# Mutating a minibinder against an IS200-like transposase domain

A phenylalanine on a β-strand marks this site on the target, a transposase IS200-like domain-containing protein. Valines and histidines share the strand surface with it, and loops carrying polar side chains border it. All structures and binding outcomes here were computed, and none was measured in an experiment.

Target sequence: MEVRVSSHGLYRLQYHVVWVTKYRRRILKPFVVEYLRKVLPKLLRSMPGVTIERMGFDNDHMHMLMVIPPKYSIAEVMGKLKAQSASNMRKTFKWLGKVYWNENIVWSPGYFVSSVGLDEHTIRNYVEHQGRKDSDQLRMEL

Starting binder: MEELFERVKKAVEMADEGKIEEALRELNELLKKYKEMVRNGEGSPEELRKFRNKIYYYAAVLIDEGMEKLGWKNADDFLLVQ

The predicted pose of the binder on its target:
Amino acid sequence: MEVRVSSHGLYRLQYHVVWVTKYRRRILKPFVVEYLRKVLPKLLRSMPGVTIERMGFDNDHMHMLMVIPPKYSIAEVMGKLKAQSASNMRKTFKWLGKVYWNENIVWSPGYFVSSVGLDEHTIRNYVEHQGRKDSDQLRMEL
Amino acid sequence: MEELFERVKKAVEMADEGKIEEALRELNELLKKYKEMVRNGEGSPEELRKFRNKIYYYAAVLIDEGMEKLGWKNADDFLLVQ
């Protein structure tokens, strides 16, 4: 009991999450980003305790700093949030139908998740500004 | 830092050649290096952020390719980071 409680308290339950758009299509334009910043927190109402503390966007991927309580599996949270956001995006932005040949997809099925530890301060400070500092990440690669 | 970014570039090139698992293993080694550098106070916060973000982005891309091309069933089967 002590070890489990201490583990929960020490771990903070924070994750850096990366989603990539299907086929790496550059669909995350400013107005799409503005929409997602409003919608993603609302979608979390169905998963009490799951929060998004920071969001960062580039043209073909996004970063989120999330709190995910241990009662949820990471895969469950990712699957629900991806499915619901993709559905909402396709209803709102009909041009996505042409981009994806009317398939009901927006996000690639894969994702990357890393627990936040010793670099927590660095992650929190930079995730919010990801898209602004790296306006064209592919062109800026070394 | 240029050397580390070159290693990221080479990992991406391995994946373009179909060596997806090999590329992910290299990205995992680079992520371990990133965490070590953060712990030791090496490098600037700006350069570390760029390095981490490239690793994270390409890890997500390669996991997706593994699911598509190699029949991987779950993204969680290839967790690069503890």

Residues belong to the binder unless labelled as the target's. Helix 3 of the 82-residue binder made most of the starting interface: Y56 and A59 lay against target F112, A60 met target V18, and Y57 hydrogen-bonded to target D60. Each candidate combined mutations, so explanations for single positions are inferences.

## Candidate 1: Y56I, A59F, D76F

Predicted affinity fell with Y56I, A59F and D76F, and no reliable pose emerged. Y56 had covered target H16, V18, F112 and S114, while D76 in helix 4 had hydrogen-bonded to target Y111. Isoleucine may have covered less surface, and phenylalanine could not replace the aspartate's bond.

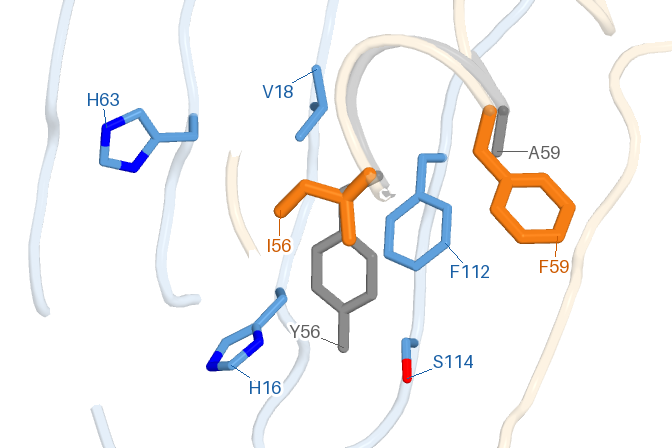
Y56I and A59F are shown near target H16, V18 and F112, with old side chains gray, new ones orange and target residues blue. These views use one predicted model apiece and draw its polar contacts as dashes; a bond that most other predictions lack is treated as absent in the text.

## Candidate 2: R52G, K54S, Y57K

R52G, K54S and Y57K sent predicted affinity far below that of the starting design. R52 had rested on target H16, and Y57 on target V20, R24, D60 and H61; K54 had no regular partner. The new placement was uncertain, but losing the ring and putting glycine in a helix were plausible costs.

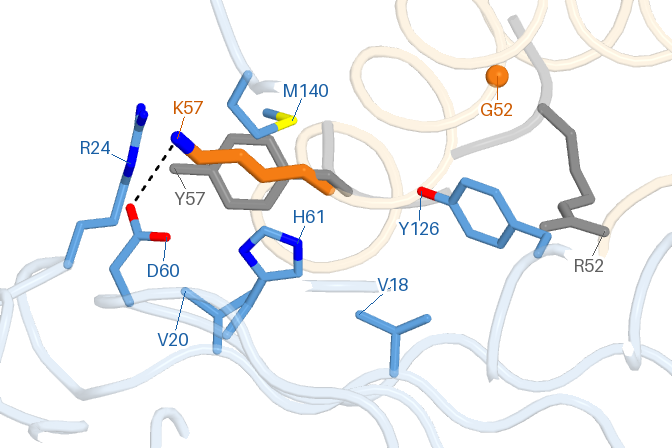
Y57K and R52G appear with target V20, R24, D60 and H61.

## Candidate 3: P45L, Y56F, Q82N

With P45L, Y56F and Q82N, predicted affinity rose sharply, making this the best design so far. In a shifted pose, F56 kept target H16, F112 and S114 but left V18. Dropping the hydroxyl may have made the ring easier to bury. At the C-terminus, Q82 had bonded to target S115 through its own backbone, whereas N82 hydrogen-bonded to that serine's backbone and side chain. P45 had lain on target Y126, while L45 only grazed target D134, Q137 and L138.

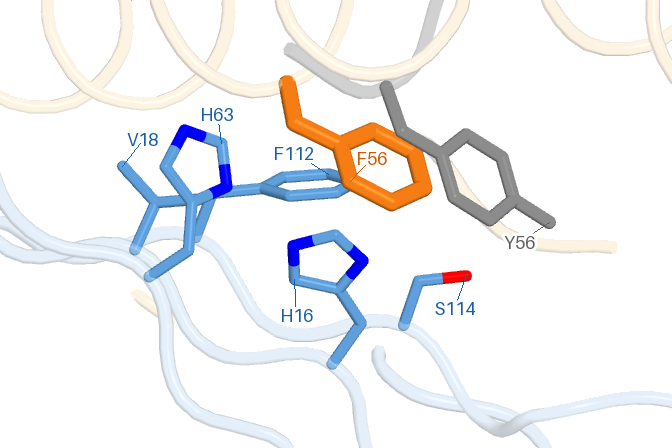
Y56F is drawn among target H16, V18, F112 and S114.

## Candidate 4: R39S, G43A, A75S

Adding R39S, G43A and A75S raised predicted affinity again, and all were carried forward in the new best design so far. R39 in helix 2 gave up target I123, while loop positions 43 and 75 lost a faint contact with target R124 and packing on target Y111, respectively. The benefit was probably indirect: as the pose shifted, D64 hydrogen-bonded to target S108, N74 bonded to the backbone of target P109, and M67 reached target G110.

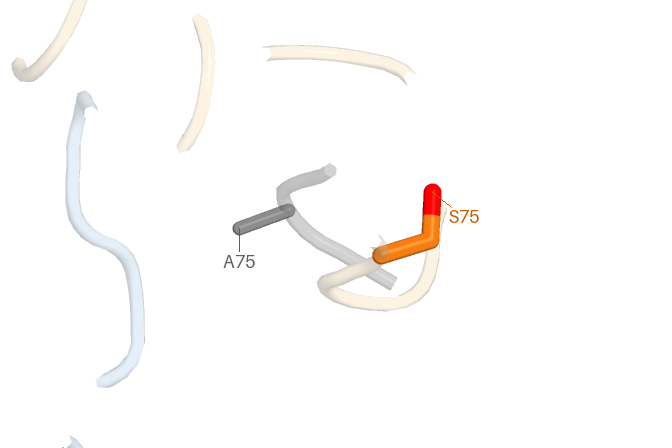
A75S is shown with the old binder laid onto the new pose and no target residue close enough to draw.

## Candidate 5: R49S, R52E, N53Y

Predicted affinity fell steeply after R49S, R52E and N53Y in helix 3. Position 49 retained target L138, but 52 moved from target H16 to G117 and L118, and 53 from target H63 to H61 and M140. The binder shifted, pulling F56 off target S114 and N74 off target P109 and Y111. The new contacts apparently did not compensate.

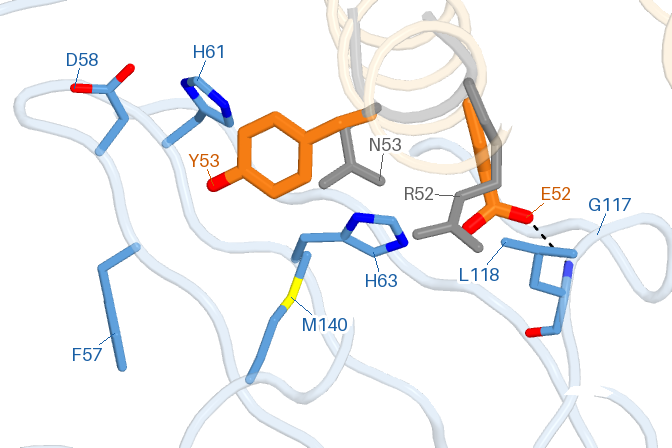
R52E and N53Y appear with target H61, H63, L118 and M140.

## Candidate 6: Y34D, N53Y, A60Y

Y34D, N53Y and A60Y brought a large fall in predicted affinity and no dependable pose. Y34 in helix 2 had merely brushed target E120, while N53 and A60 had fitted against target H63 and V18. Tyrosines may have been too bulky for those spaces.

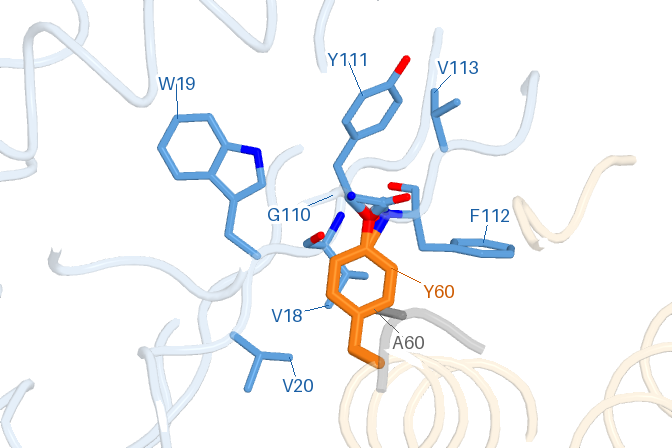
A60Y is shown beside target V18, V20 and F112.

## Candidate 7: L48D, I63F, D64L

For L48D, I63F and D64L, all in helix 3, predicted affinity dropped heavily. The binder adopted a different pose, with 48 still uninvolved and 63 still on target F112. L64 lay against target V20 and Y111 but could not reproduce the aspartate's hydrogen bonds to target S108 and the G110 backbone, which may have held the helix in position.

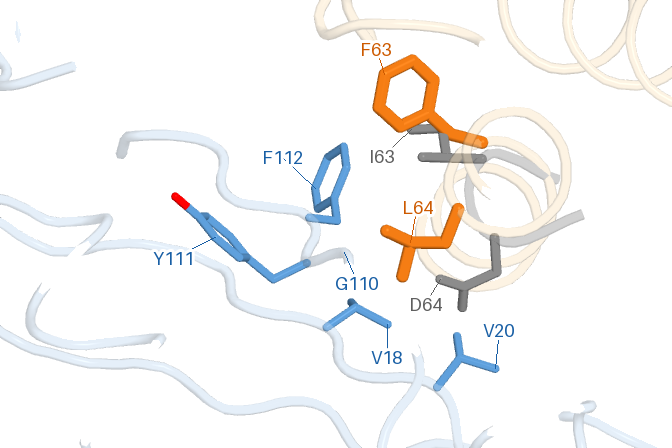
D64L and I63F appear near target V20, Y111 and F112, with the old binder laid onto the new pose.

## Candidate 8: L48D, R49W, L79W

A steep fall in predicted affinity followed L48D, R49W and L79W. R49 had touched target L138, and L79 in helix 4 target V113, yet neither tryptophan found a lasting partner, nor did D48. The pose shifted and R52 left target H16, suggesting the large rings fitted poorly.

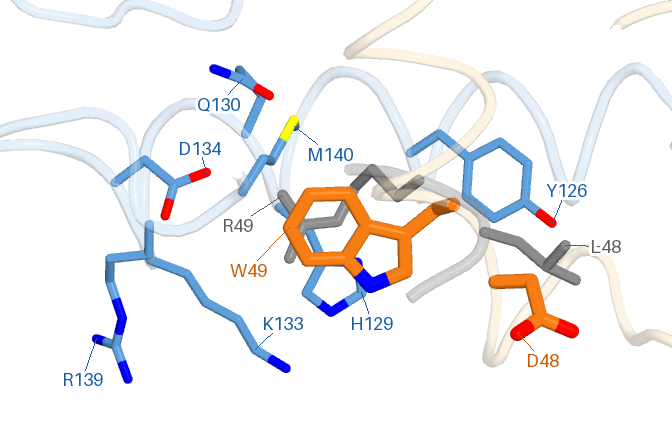
R49W and L48D are drawn with target Y126, Q130, D134 and M140.

## Candidate 9: N74V, L79T, N82L

N74V, L79T and N82L left predicted affinity essentially unchanged and were not kept. V74 lost the bond to the target P109 backbone but stayed on target Y111, and position 79 traded target V113 for S114. Position 82, already disengaged in candidate 4, remained so. R49 gained target L142, perhaps offsetting the lost bond.

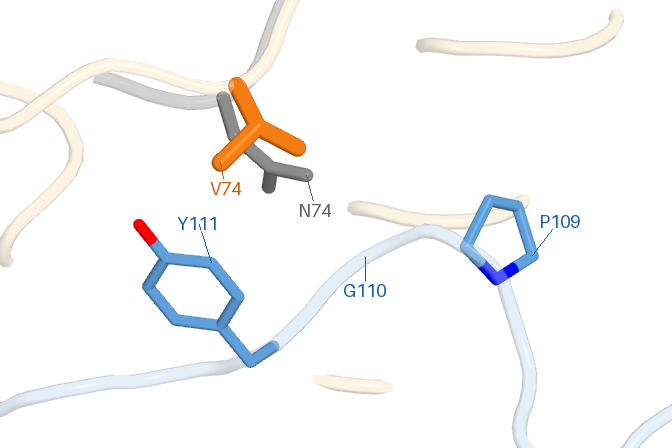
N74V is shown beside target P109, G110 and Y111.

## Candidate 10: L48P, V61A, N82E

Predicted affinity fell a long way with L48P, V61A and N82E, and the binder could not be placed reliably. Of the original residues, only V61 had a steady partner, target R24. Trimming it may have hurt, and proline could have distorted helix 3.

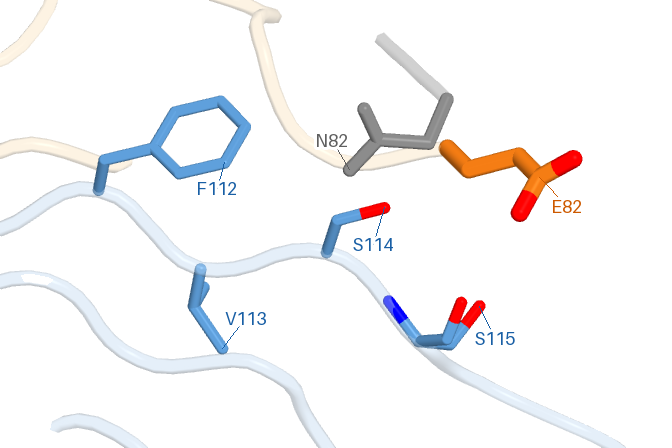
N82E appears with target V113, S114 and S115.

## Candidate 11: F56Y, M67E, E68K

F56Y, M67E and E68K lowered predicted affinity greatly. The restored tyrosine added target V18 and a hydrogen bond to target S114, but Y57 lost its bond to target R24, and D64 its bond to target G110. E67 only skimmed target P109 and G110, where methionine had packed, and 68 stayed out of contact. The hydroxyl may have been a cost, consistent with candidate 3, but so may the new negative charge near D64.

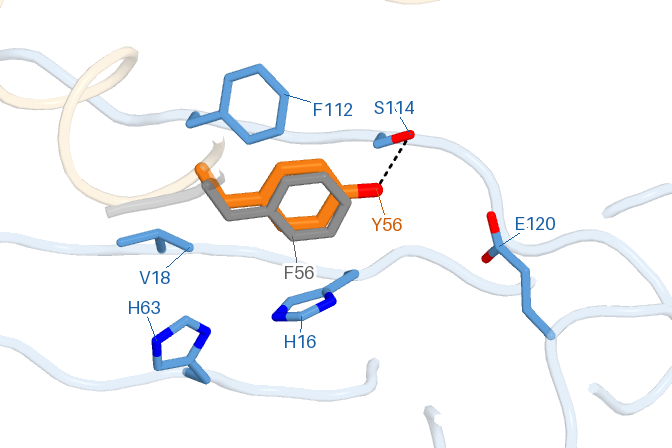
F56Y is drawn among target H16, V18, F112 and S114.

## Candidate 12: N53L, N74I, N82Y

Replacing asparagines through N53L, N74I and N82Y cut predicted affinity sharply, leaving no trustworthy pose. Candidate 9 had tolerated hydrophobic residues at 74 and 82, so suspicion fell on N53L, where a small polar side chain had met target H63.

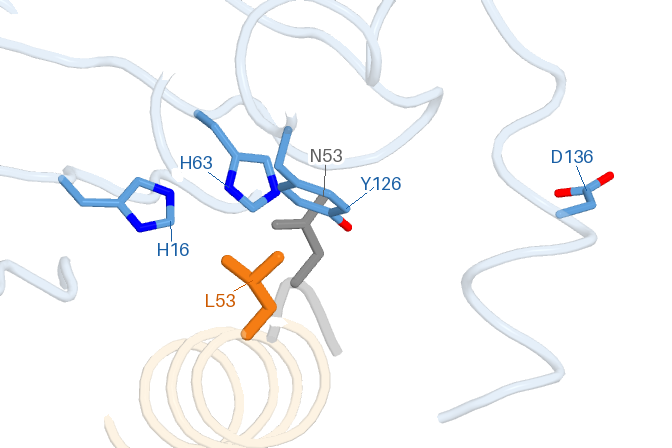
N53L is shown near target H16 and H63.

## Candidate 13: R49Y, R52W, S75M

Under R49Y, R52W and S75M, predicted affinity plunged. The arginines had lain against target L138 and H16, while S75 had no stable contact. Rigid rings may have been poor substitutes for flexible, charged chains, though the pose was too uncertain to tell.

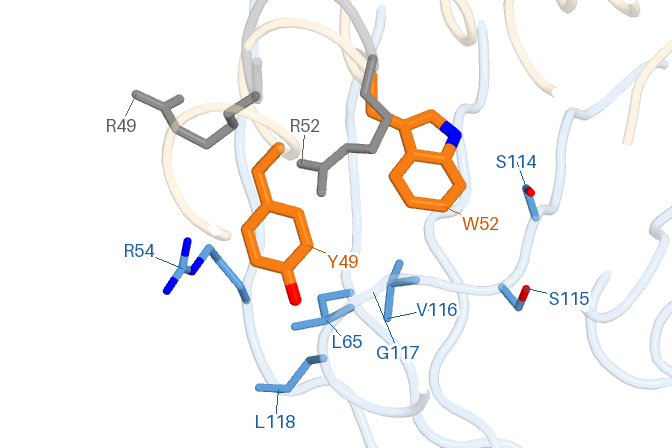
R52W and R49Y appear with target R54, L65, V116 and L118.

## Candidate 14: L45G, I63V, F78V

The smaller side chains of L45G, I63V and F78V gave much lower predicted affinity. Position 63 slipped from target F112 to glancing contact with target G110 and Y111. Light contacts vanished at 45 (target I123) and 78 (target F112 and V113), and M67 left target G110 as the pose shifted. Thinner hydrophobic packing was a likely cause.

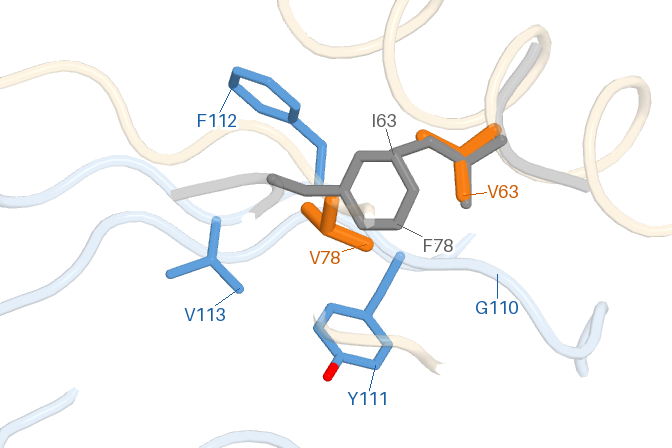
I63V and F78V are drawn with target G110, Y111, F112 and V113.

## Candidate 15: R52S, N74W, F78I

Predicted affinity fell markedly for R52S, N74W and F78I, with no convincing pose. Serine was probably too short to reach target H16 as R52 had, and tryptophan may have crowded N74's former partners, target P109 and Y111.

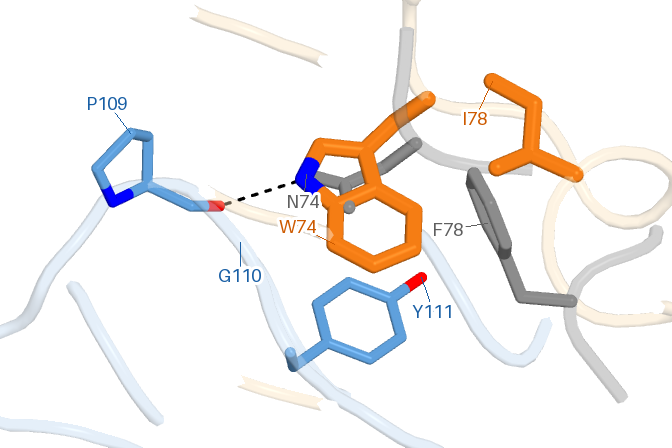
N74W and F78I are shown near target P109, G110 and Y111.

## Candidate 16: L48F, R49P, F56L

L48F, R49P and F56L produced a large drop in predicted affinity and left the placement unresolved. Leucine lacked the flat ring that had covered target H16, F112 and S114. Proline, replacing the arginine on target L138, may also have disrupted helix 3.

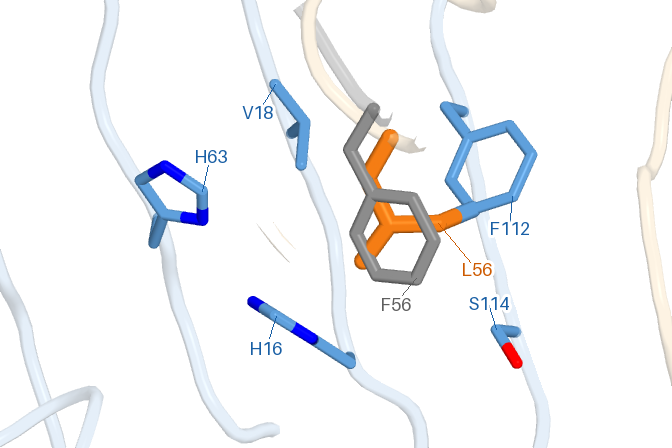
F56L appears among target H16, F112 and S114.

## Candidate 17: L48I, R52E, Y58F

With L48I, R52E and Y58F, predicted affinity fell substantially. In a shifted pose, I48 newly brushed target T122, and position 58 swapped a faint contact with target R24 for packing on target L142. E52 only grazed target H16 and Y126, and Y57 lost its bond to target R24; these losses may have outweighed the gains.

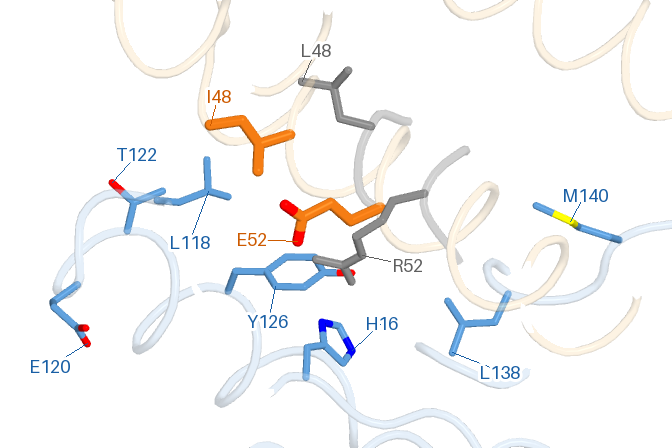
R52E and L48I are drawn with target H16, T122 and Y126.

## What this target wants from a binder

Candidate 4 was the best overall, with predicted affinity far above the start and a confidently modelled interface. It carried R39S, G43A, P45L, Y56F, A75S and Q82N.

Final binder: MEELFERVKKAVEMADEGKIEEALRELNELLKKYKEMVSNGEASLEELRKFRNKIFYYAAVLIDEGMEKLGWKNSDDFLLVN

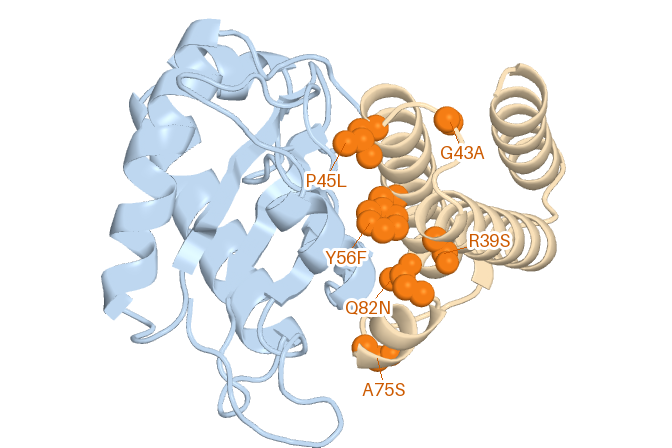
The final complex shows the target in pale blue and the binder in pale orange, with mutated side chains as orange spheres.

The predictions favored a helix with a hydrophobic center on the target's strands: F56, A59 and I63 around target F112, and a small A60 against target V18. They also favored hydrogen-bonding side chains around that center, with Y57 reaching target R24 and D60, and D64 reaching target S108 and G110. R49, R52 and N53 met target L138, H16 and H63, while M67 covered target P109 and G110. Positions 74, 79 and 82 tolerated some change.

The predictions disfavored combinations that removed R52, put bulky residues at 49, 53 or 60, stripped the polar groups from 57 or 64, or introduced proline or glycine into helix 3. No mutation was tested alone, so each of these preferences remained an inference.